Replacements in a minibinder against a Pseudomonas DUF6957 domain-containing protein

The target was a DUF6957 domain-containing protein from Pseudomonas, possibly just one domain of it.

Target sequence: MELLRIAEMTSLTGEPTAGATTSSAQAIEEKLSRTTKPHCIVLAWVVVDVQGADHLVPTGSHLLPIVMYSHHVVSHSSGQLAQGETVLTGFATYYDPRGIFETADAIYILLHHGFRKTAHIDTVRAAR

Starting binder: RREKIKRGLEKLKKKYGISDDTFDKLFVLLYAQFKNTSVADSIDTDDDDEKSVKYKEMFETWALVFLSKILNQ

The predicted pose of the binder on its target:
């Protein structure tokens, strides 16, 4: 059922987007290991611009109307997610072309290349 | 570019010894992911420029991730 739940998002038009290299991901992880917030390295990821979410991401909030899903967690600093798990995040508080995708819960290091796609909030909600 | 994705996956089937049943499941997932991306145009070529190498690596990485999920269910 999980693959069917995200199937609509998987089929959306998108383009390749660079994330962190192996070496830059190691550097980011090293810095984040000095902090208490969990961090998570992911592969096979997609950053999704979310349309129709103005009521959930009001102007002036700390949230951005973007989410991320990944088909493969590489590692999670506190073990909350196992290797190989799928993750769909909440809205980001920060996103950076170096491959840093932060939510309230964790910092995701987006390893290698993924995609950037656009989806309506109803599609994102259906995927949860 | 259904045929390009299929031919690209056929190369990986040979490389990793993927069964016919697993190939069919994997193809559904890879087709959905790549059918609407420019990556599909570089998958089954012999070109060795940086873009083509990158896109083939992306395709192989995603194929191995999906393969892992199929085999570990």
């Amino acid at each position: 059922m999980e693959l069917l739940r995200i199937a609509e998002m998987t089929s959306l038009t998108g383009e390749p987007t660079a994330g962190a290299t192996t070496s830059s991901a190691q550097a980011i992880e090293e810095k984040l290991s000095r902090t208490t917030k969990p961090h998570c390295i992911v592969l096979a990821w997609v950053v999704v611009d979310v349309q129709g979410a103005d009521h959930l991401v009001p102007t002036g909030s700390h949230l951005l109307p973007i989410v991320m899903y990944s088909h493969h967690v590489v590692s999670h600093s506190s073990g909350q997610l196992a290797q190989g798990e799928t993750v769909l995040t909440g809205f980001a508080t920060y996103y950076d072309p170096r491959g840093i995708f932060e939510t309230a819960d964790a910092i995701y290091i987006l390893l290698h290349h993924g995609f950037r796609k656009t989806a309506h909030i109803d599609t994102v909600r259906a995927a949860r | 570019r259904r045929e390009k994705i299929k031919r690209g996956l056929e190369k990986l089937k040979k490389k990793y010894g993927i069964s016919d049943d697993t190939f069919d499941k994997l193809f559904v997932l890879l087709y959905a992911q790549f059918k609407n991306t420019s990556v599909a145009d570089s998958i089954d070529t012999d070109d060795d420029d940086e873009k083509s190498v990158k896109y083939k690596e992306m395709f192989e990485t995603w194929a191995l991730v999906f393969l892992s999920k199929i085999l570990n269910q």

Every structure and binding outcome described here was predicted by computation, and none was measured.

The first mutant, K54A, shortened a lysine in the binder's fourth helix that lay against target H113. Predicted affinity improved over the starting design, and the mutant became the incumbent. The alanine only grazed H113, and binder M58 lost contact with target P16. The long, charged side chain may have cost more than it contributed, though the contacts did not explain the gain.

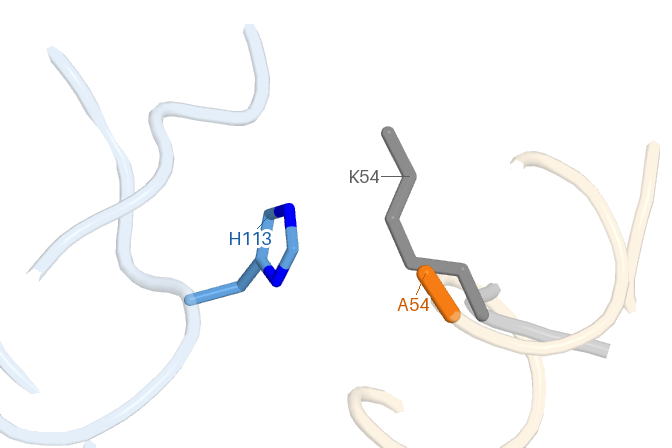
K54A beside target H113, with the old side chain in gray, the new one in orange and the target residue in blue. The close-ups each come from a single predicted structure, whose polar contacts are dashed; only those that persist from model to model count as bonds in the text.

G8A added a methyl group in the binder's first helix, at a glycine with no consistent target contact. The mutant was predicted to rank alongside the incumbent and was not kept. The alanine also stayed clear of the target, although binder T61 now met target L43. Alanine generally suits helices better than glycine, but no benefit showed here.

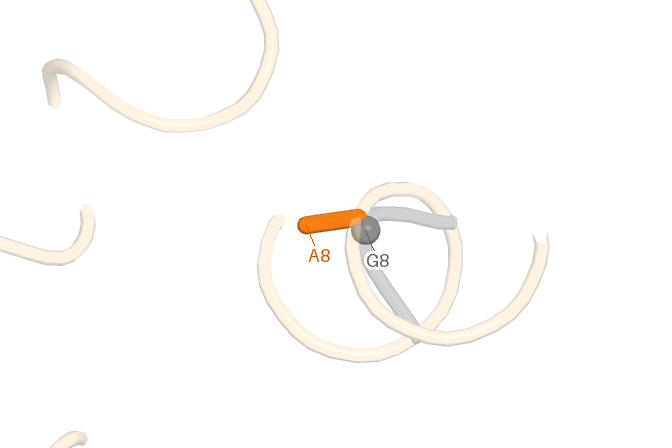
G8A, with no target residue near enough to be drawn.

L29M replaced a leucine in the binder's second helix that touched target L3. The modelled hold on the target was about the same, so leucine stayed. Methionine still reached L3, while binder F66 and K69 lost touch with it. One flexible hydrophobic side chain could apparently stand in for another.

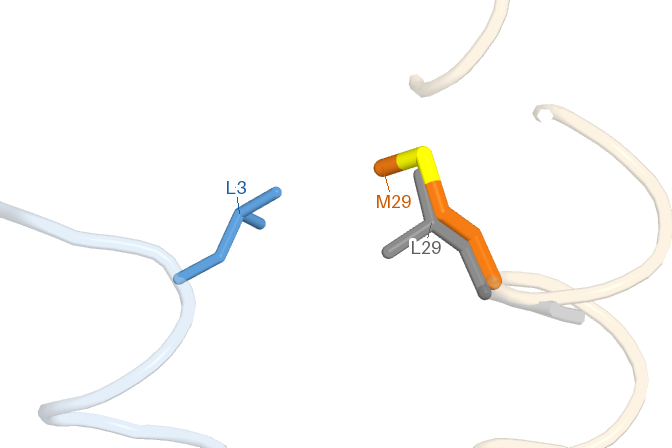
L29M beside target L3.

F34W and S38Q came together. Binder F34, in the second helix, rested on target F115, and binder S38, in the third, hydrogen-bonded to target E15. Predicted binding was diminished, and the pair was dropped. Tryptophan still met F115, but glutamine found no lasting partner, and binder K69 lost target L3. Either the larger ring or the missing hydrogen bond could have been responsible.

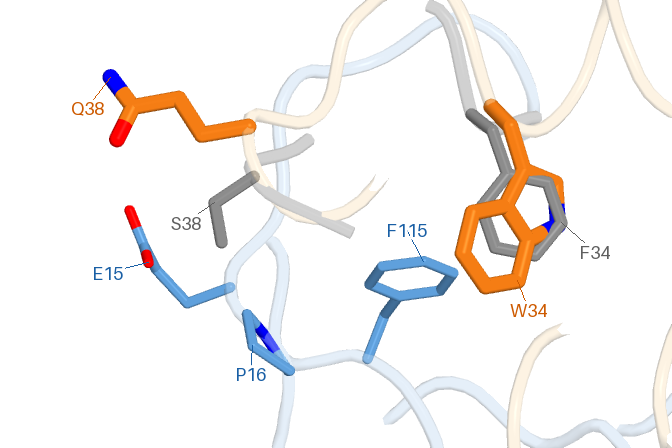
F34W and S38Q with target E15, P16 and F115.

Q33H changed a glutamine in the binder's second helix that touched target F115. Predicted affinity was roughly retained, and the incumbent stood. Histidine instead lay against target T10 and H71 and hydrogen-bonded to the latter, while binder F66 lost target L3. The new contacts may simply have offset those given up.

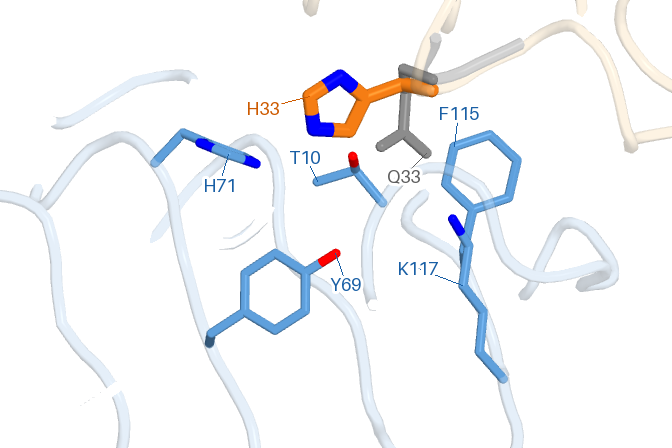
Q33H among target T10, Y69, H71, F115 and K117.

Q33R and V39R placed arginines at binder Q33, which touched target F115, and at V39 in the binder's third helix, which touched target P16 and F115. The mutant was predicted to rank far below the incumbent and was discarded. It could not be placed reliably on the target. Long, charged side chains may have fitted poorly around these nonpolar rings, but neither replacement was tested alone.

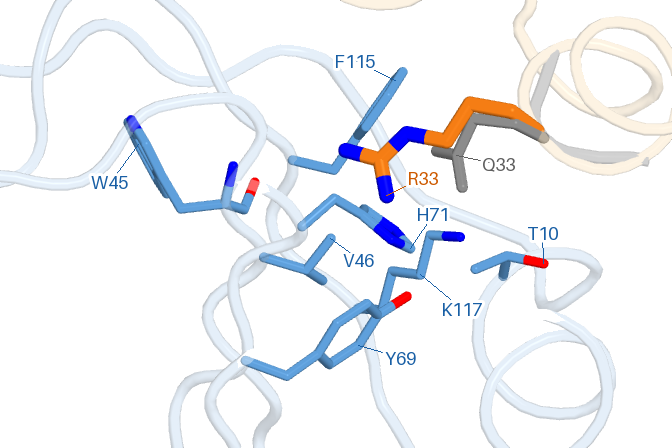
Q33R, with the mutant laid onto the earlier design's pose, among target residues including T10, H71, F115 and K117.

F66E put a carboxylate in the binder's fourth helix, where phenylalanine had contacted target L3 and H71. The computed hold was about unchanged, and phenylalanine was retained. The binder adopted a different pose, however, with the glutamate just brushing target S11. The tie therefore did not show that the original interface could accept a charge there.

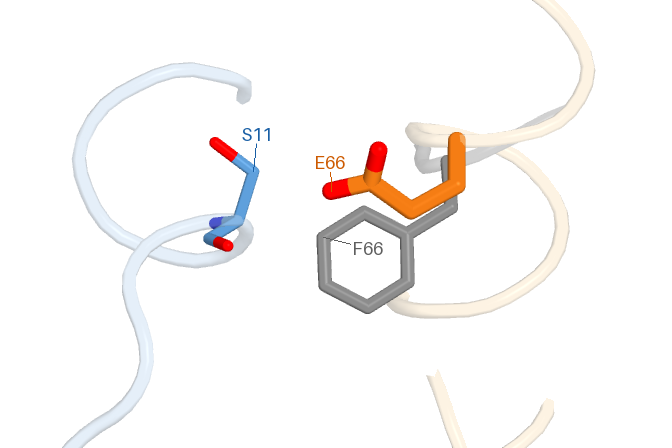
F66E near target S11, with the old binder laid onto the new pose.

T22V swapped a hydroxyl for a methyl group in the binder's second helix, at a residue with no regular target contact. Predicted binding was enhanced, and T22V joined K54A in the incumbent. Valine also stayed off the target, but the interface shifted. Binder L29, M58 and T61 gained target I6, P16 and L43 respectively, while binder L29, F66 and K69 left target L3. The effect was probably indirect, perhaps through the way the binder's helices settled together.

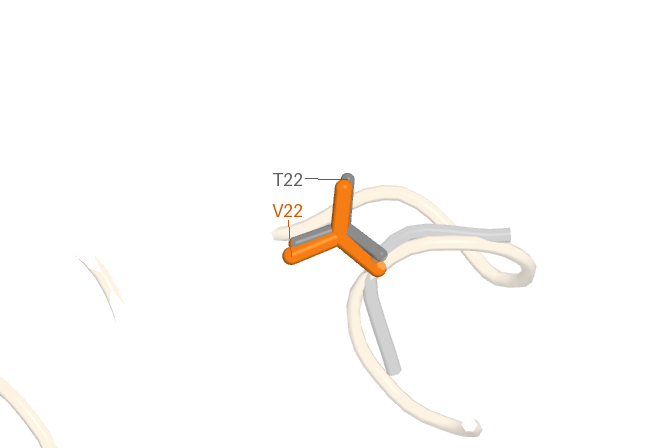
T22V, with no target residue near enough to be drawn.

T61E replaced a threonine in the binder's fourth helix that now leaned on target L43. Predicted affinity fell relative to the incumbent, so threonine stayed. Glutamate hydrogen-bonded to target H112, and binder N36 and S38 gained hydrogen bonds to the target's S11 backbone and E15. These apparently did not make up for losing the L43 contact, the contacts of binder L29 and F66 with target I6, and the hydrogen bond from binder Q33 to target K117.

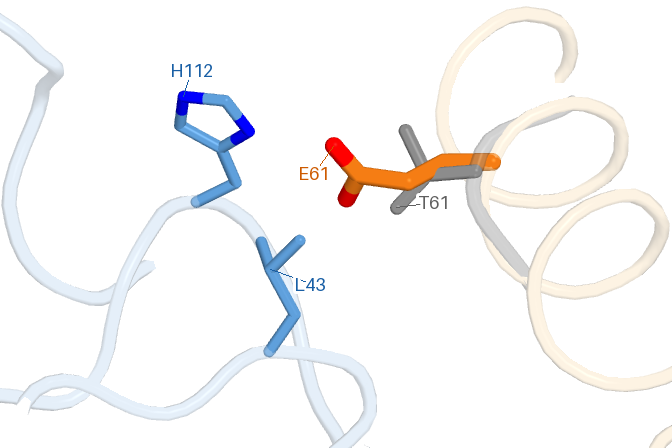
T61E with target L43 and H112.

F34S removed the binder ring that rested on target F115. The mutant was predicted to rank far below the incumbent and was set aside. Serine made no lasting contact with the target, and was probably too small and polar to replace the packing between two aromatic rings.

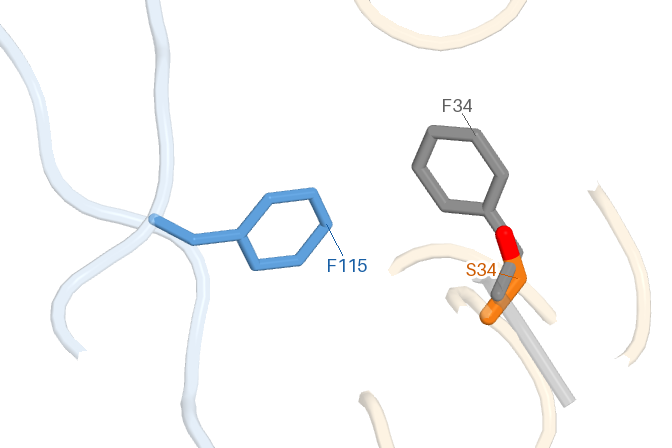
F34S beside target F115.

V65M lengthened a valine in the binder's fourth helix that sat among target A44, H71 and H72. The modelled hold was much weaker, and valine was kept. Methionine retained only H72. Binder L29 and F66 lost target I6 and binder T61 lost target L43, although binder N36 and S38 picked up target T13 and E15. The site seemed to need a compact side chain, with a longer one disturbing the packing around it.

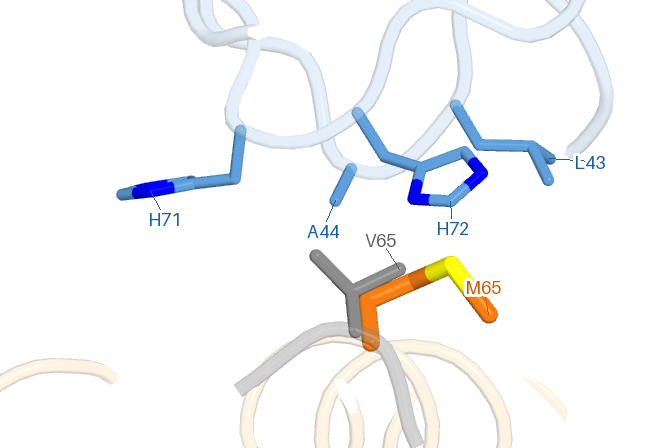
V65M among target L43, A44, H71 and H72.

Q33Y was paired with K69E. Binder Q33 touched target T10 and F115 and hydrogen-bonded to K117. Binder K69, in the fourth helix, lay against target E2, I6 and H71, with a salt bridge to E2 and hydrogen bonds to T86 and the backbones of H71 and G84. Predicted binding was diminished, and neither replacement was kept. Tyrosine spread across target A7, T10, V46, H71, F115 and K117 and hydrogen-bonded to H71, whereas glutamate touched only target L3. Binder L29 and F66 lost target I6, and F66 also lost target T10. Reversing the lysine's charge plausibly dismantled its polar network, but the tyrosine's own effect could not be separated.

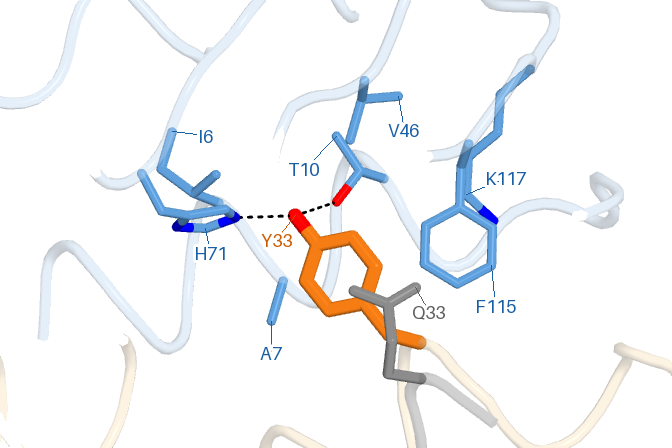
Q33Y among target I6, A7, T10, V46, H71, F115 and K117.

A54K and M58Q both changed the binder's fourth helix, where A54 grazed target H113 and M58 covered target P16, H113, G114 and F115. Predicted affinity dropped sharply, and the incumbent stood. No dependable bound arrangement emerged. Lysine had already fared worse than alanine at position 54, and a polar amide in methionine's largely nonpolar site may have added to the cost.

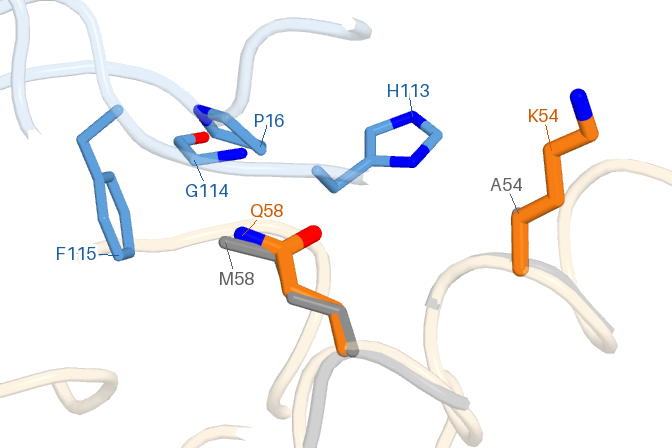
M58Q and A54K, with the mutant laid onto the earlier design's pose, near target P16, H113, G114 and F115.

L29F introduced a ring at the binder leucine that now touched target I6. The mutant was predicted to rank below the incumbent and was dropped. Phenylalanine met target L3 instead, and binder M58, W62 and F66 lost target P16, G114 and I6 respectively, while binder N36 and S38 gained target T13 and E15. Since methionine had been tolerated earlier, the ring's rigid bulk was the likely difficulty.

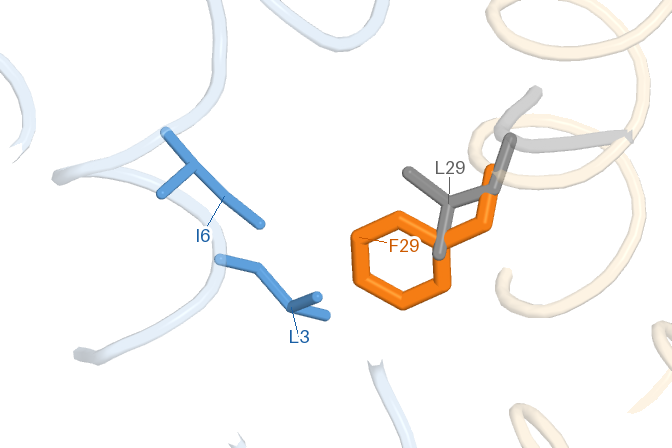
L29F with target L3 and I6.

F66N put a small amide in place of the binder ring that by then contacted target I6, T10 and H71. The computed hold was far weaker, so phenylalanine stayed. The mutant's position on the target was uncertain. Neither polar replacement at this site had clearly preserved the pose, which suggested that the ring helped to anchor it, even though F66E had found a comparable alternative in an earlier incumbent.

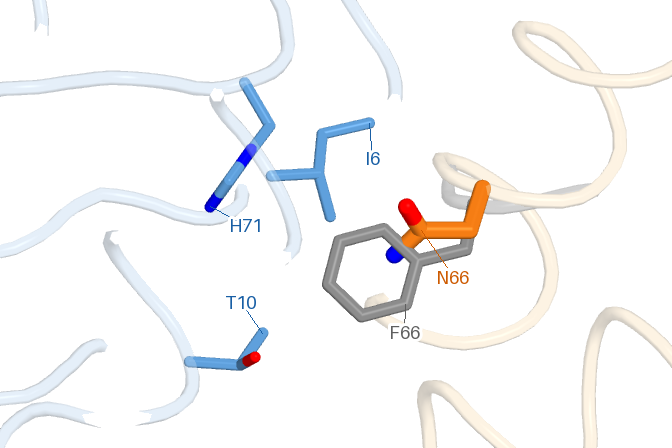
F66N, with the mutant laid onto the earlier design's pose, near target I6, T10 and H71.

S38P and L71K altered the binder's third and fourth helices, at residues that had no persistent target contact in the incumbent. Predicted binding was enhanced, and both were carried forward. Proline settled against target P16, while the lysine stayed off the target. Proline may have added nonpolar contact and stiffened the start of its helix, but an indirect contribution from L71K could not be excluded.

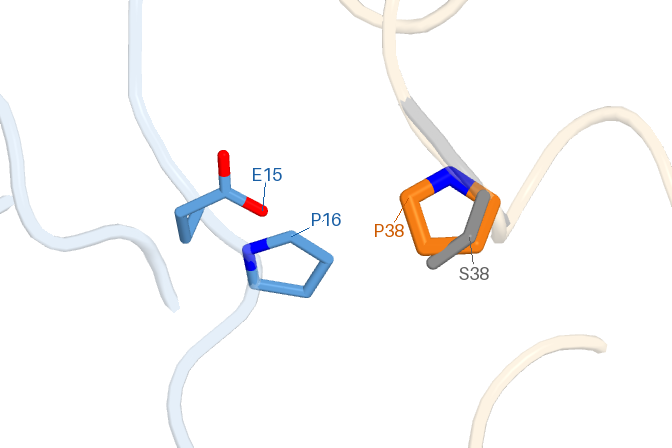
S38P with target E15 and P16.

F34I exchanged the binder ring on target F115 for a branched aliphatic side chain. Predicted affinity was greatly diminished, and the replacement was not kept. Isoleucine still touched F115, as binder V39 now did, but binder L29 and T37 lost target I6 and P16, and binder Q33 lost its hydrogen bond to target K117. Hydrophobicity alone seemed insufficient, and phenylalanine's flat shape probably mattered.

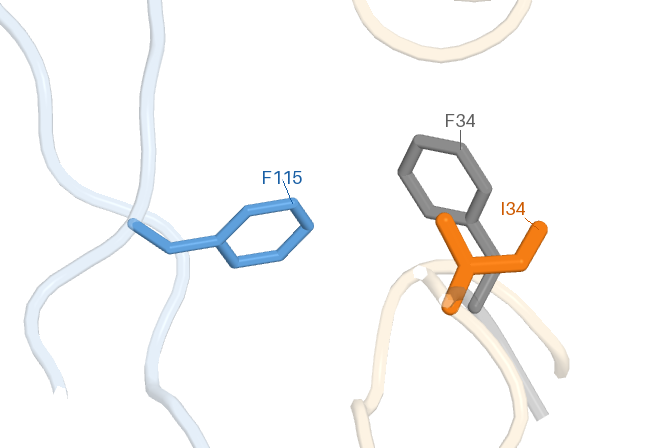
F34I beside target F115.

F34W and P38I changed the binder residues resting on target F115 and P16, respectively. The mutant was predicted to rank far below the incumbent, which remained in place. Tryptophan kept the F115 contact, but isoleucine did not engage the target. Both mutants containing F34W had lost ground, hinting that the ring was too large, yet both also gave up a contact at position 38, so the cause remained unresolved.

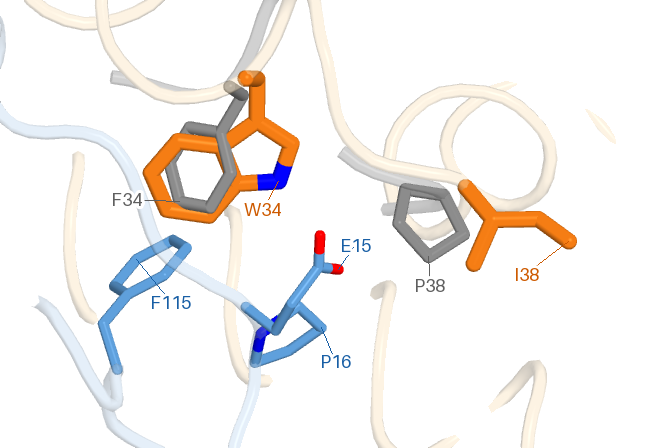
F34W and P38I with target E15, P16 and F115.

The best design overall carried T22V, S38P, K54A and L71K. It was predicted to bind far better than the starting design, and its interface was modelled with confidence.

Final binder: RREKIKRGLEKLKKKYGISDDVFDKLFVLLYAQFKNTPVADSIDTDDDDEKSVAYKEMFETWALVFLSKIKNQ

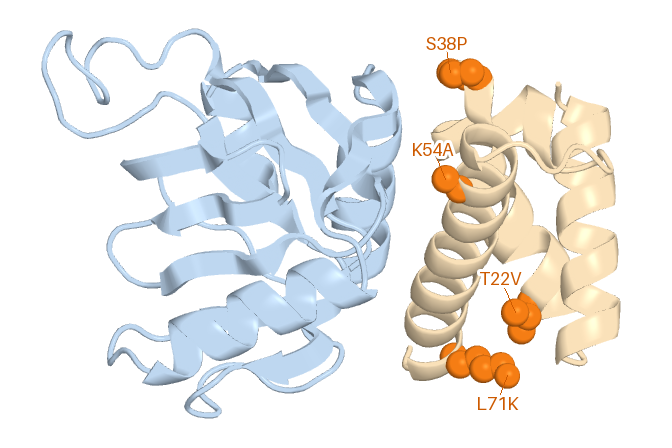
The final complex, with the target in pale blue, the binder in pale orange and the side chains that differ from the start as orange spheres.

The predictions favored closely fitted nonpolar side chains around target F115 and P16. Phenylalanine at binder position 34 had the clearest support, while M58 and P38 were supported only by paired replacements. Binder T37, V39 and Y55 completed this patch. Binder W62, which was never varied, spanned target A44, W45, H71, G114 and F115 and hydrogen-bonded to the H113 backbone. Elsewhere, the favored binder had a compact valine at 65 against target A44, H71 and H72, phenylalanine at 66 against target I6, T10 and H71, threonine at 61 against target L43, and leucine or methionine at 29. Its other polar links came from glutamine at 33, where histidine was also tolerated, and from lysine at 69, which reached target E2, T86 and nearby backbone. Alanine at 54 and valine at 22 helped with little or no direct contact.

The predictions disfavored serine or isoleucine at binder position 34, methionine at 65, phenylalanine at 29, glutamate at 61 and asparagine at 66. They also went against the pairs containing F34W, K69E, M58Q or arginines at 33 and 39. New hydrogen bonds were generally a poor trade when they came at the expense of the existing nonpolar fit.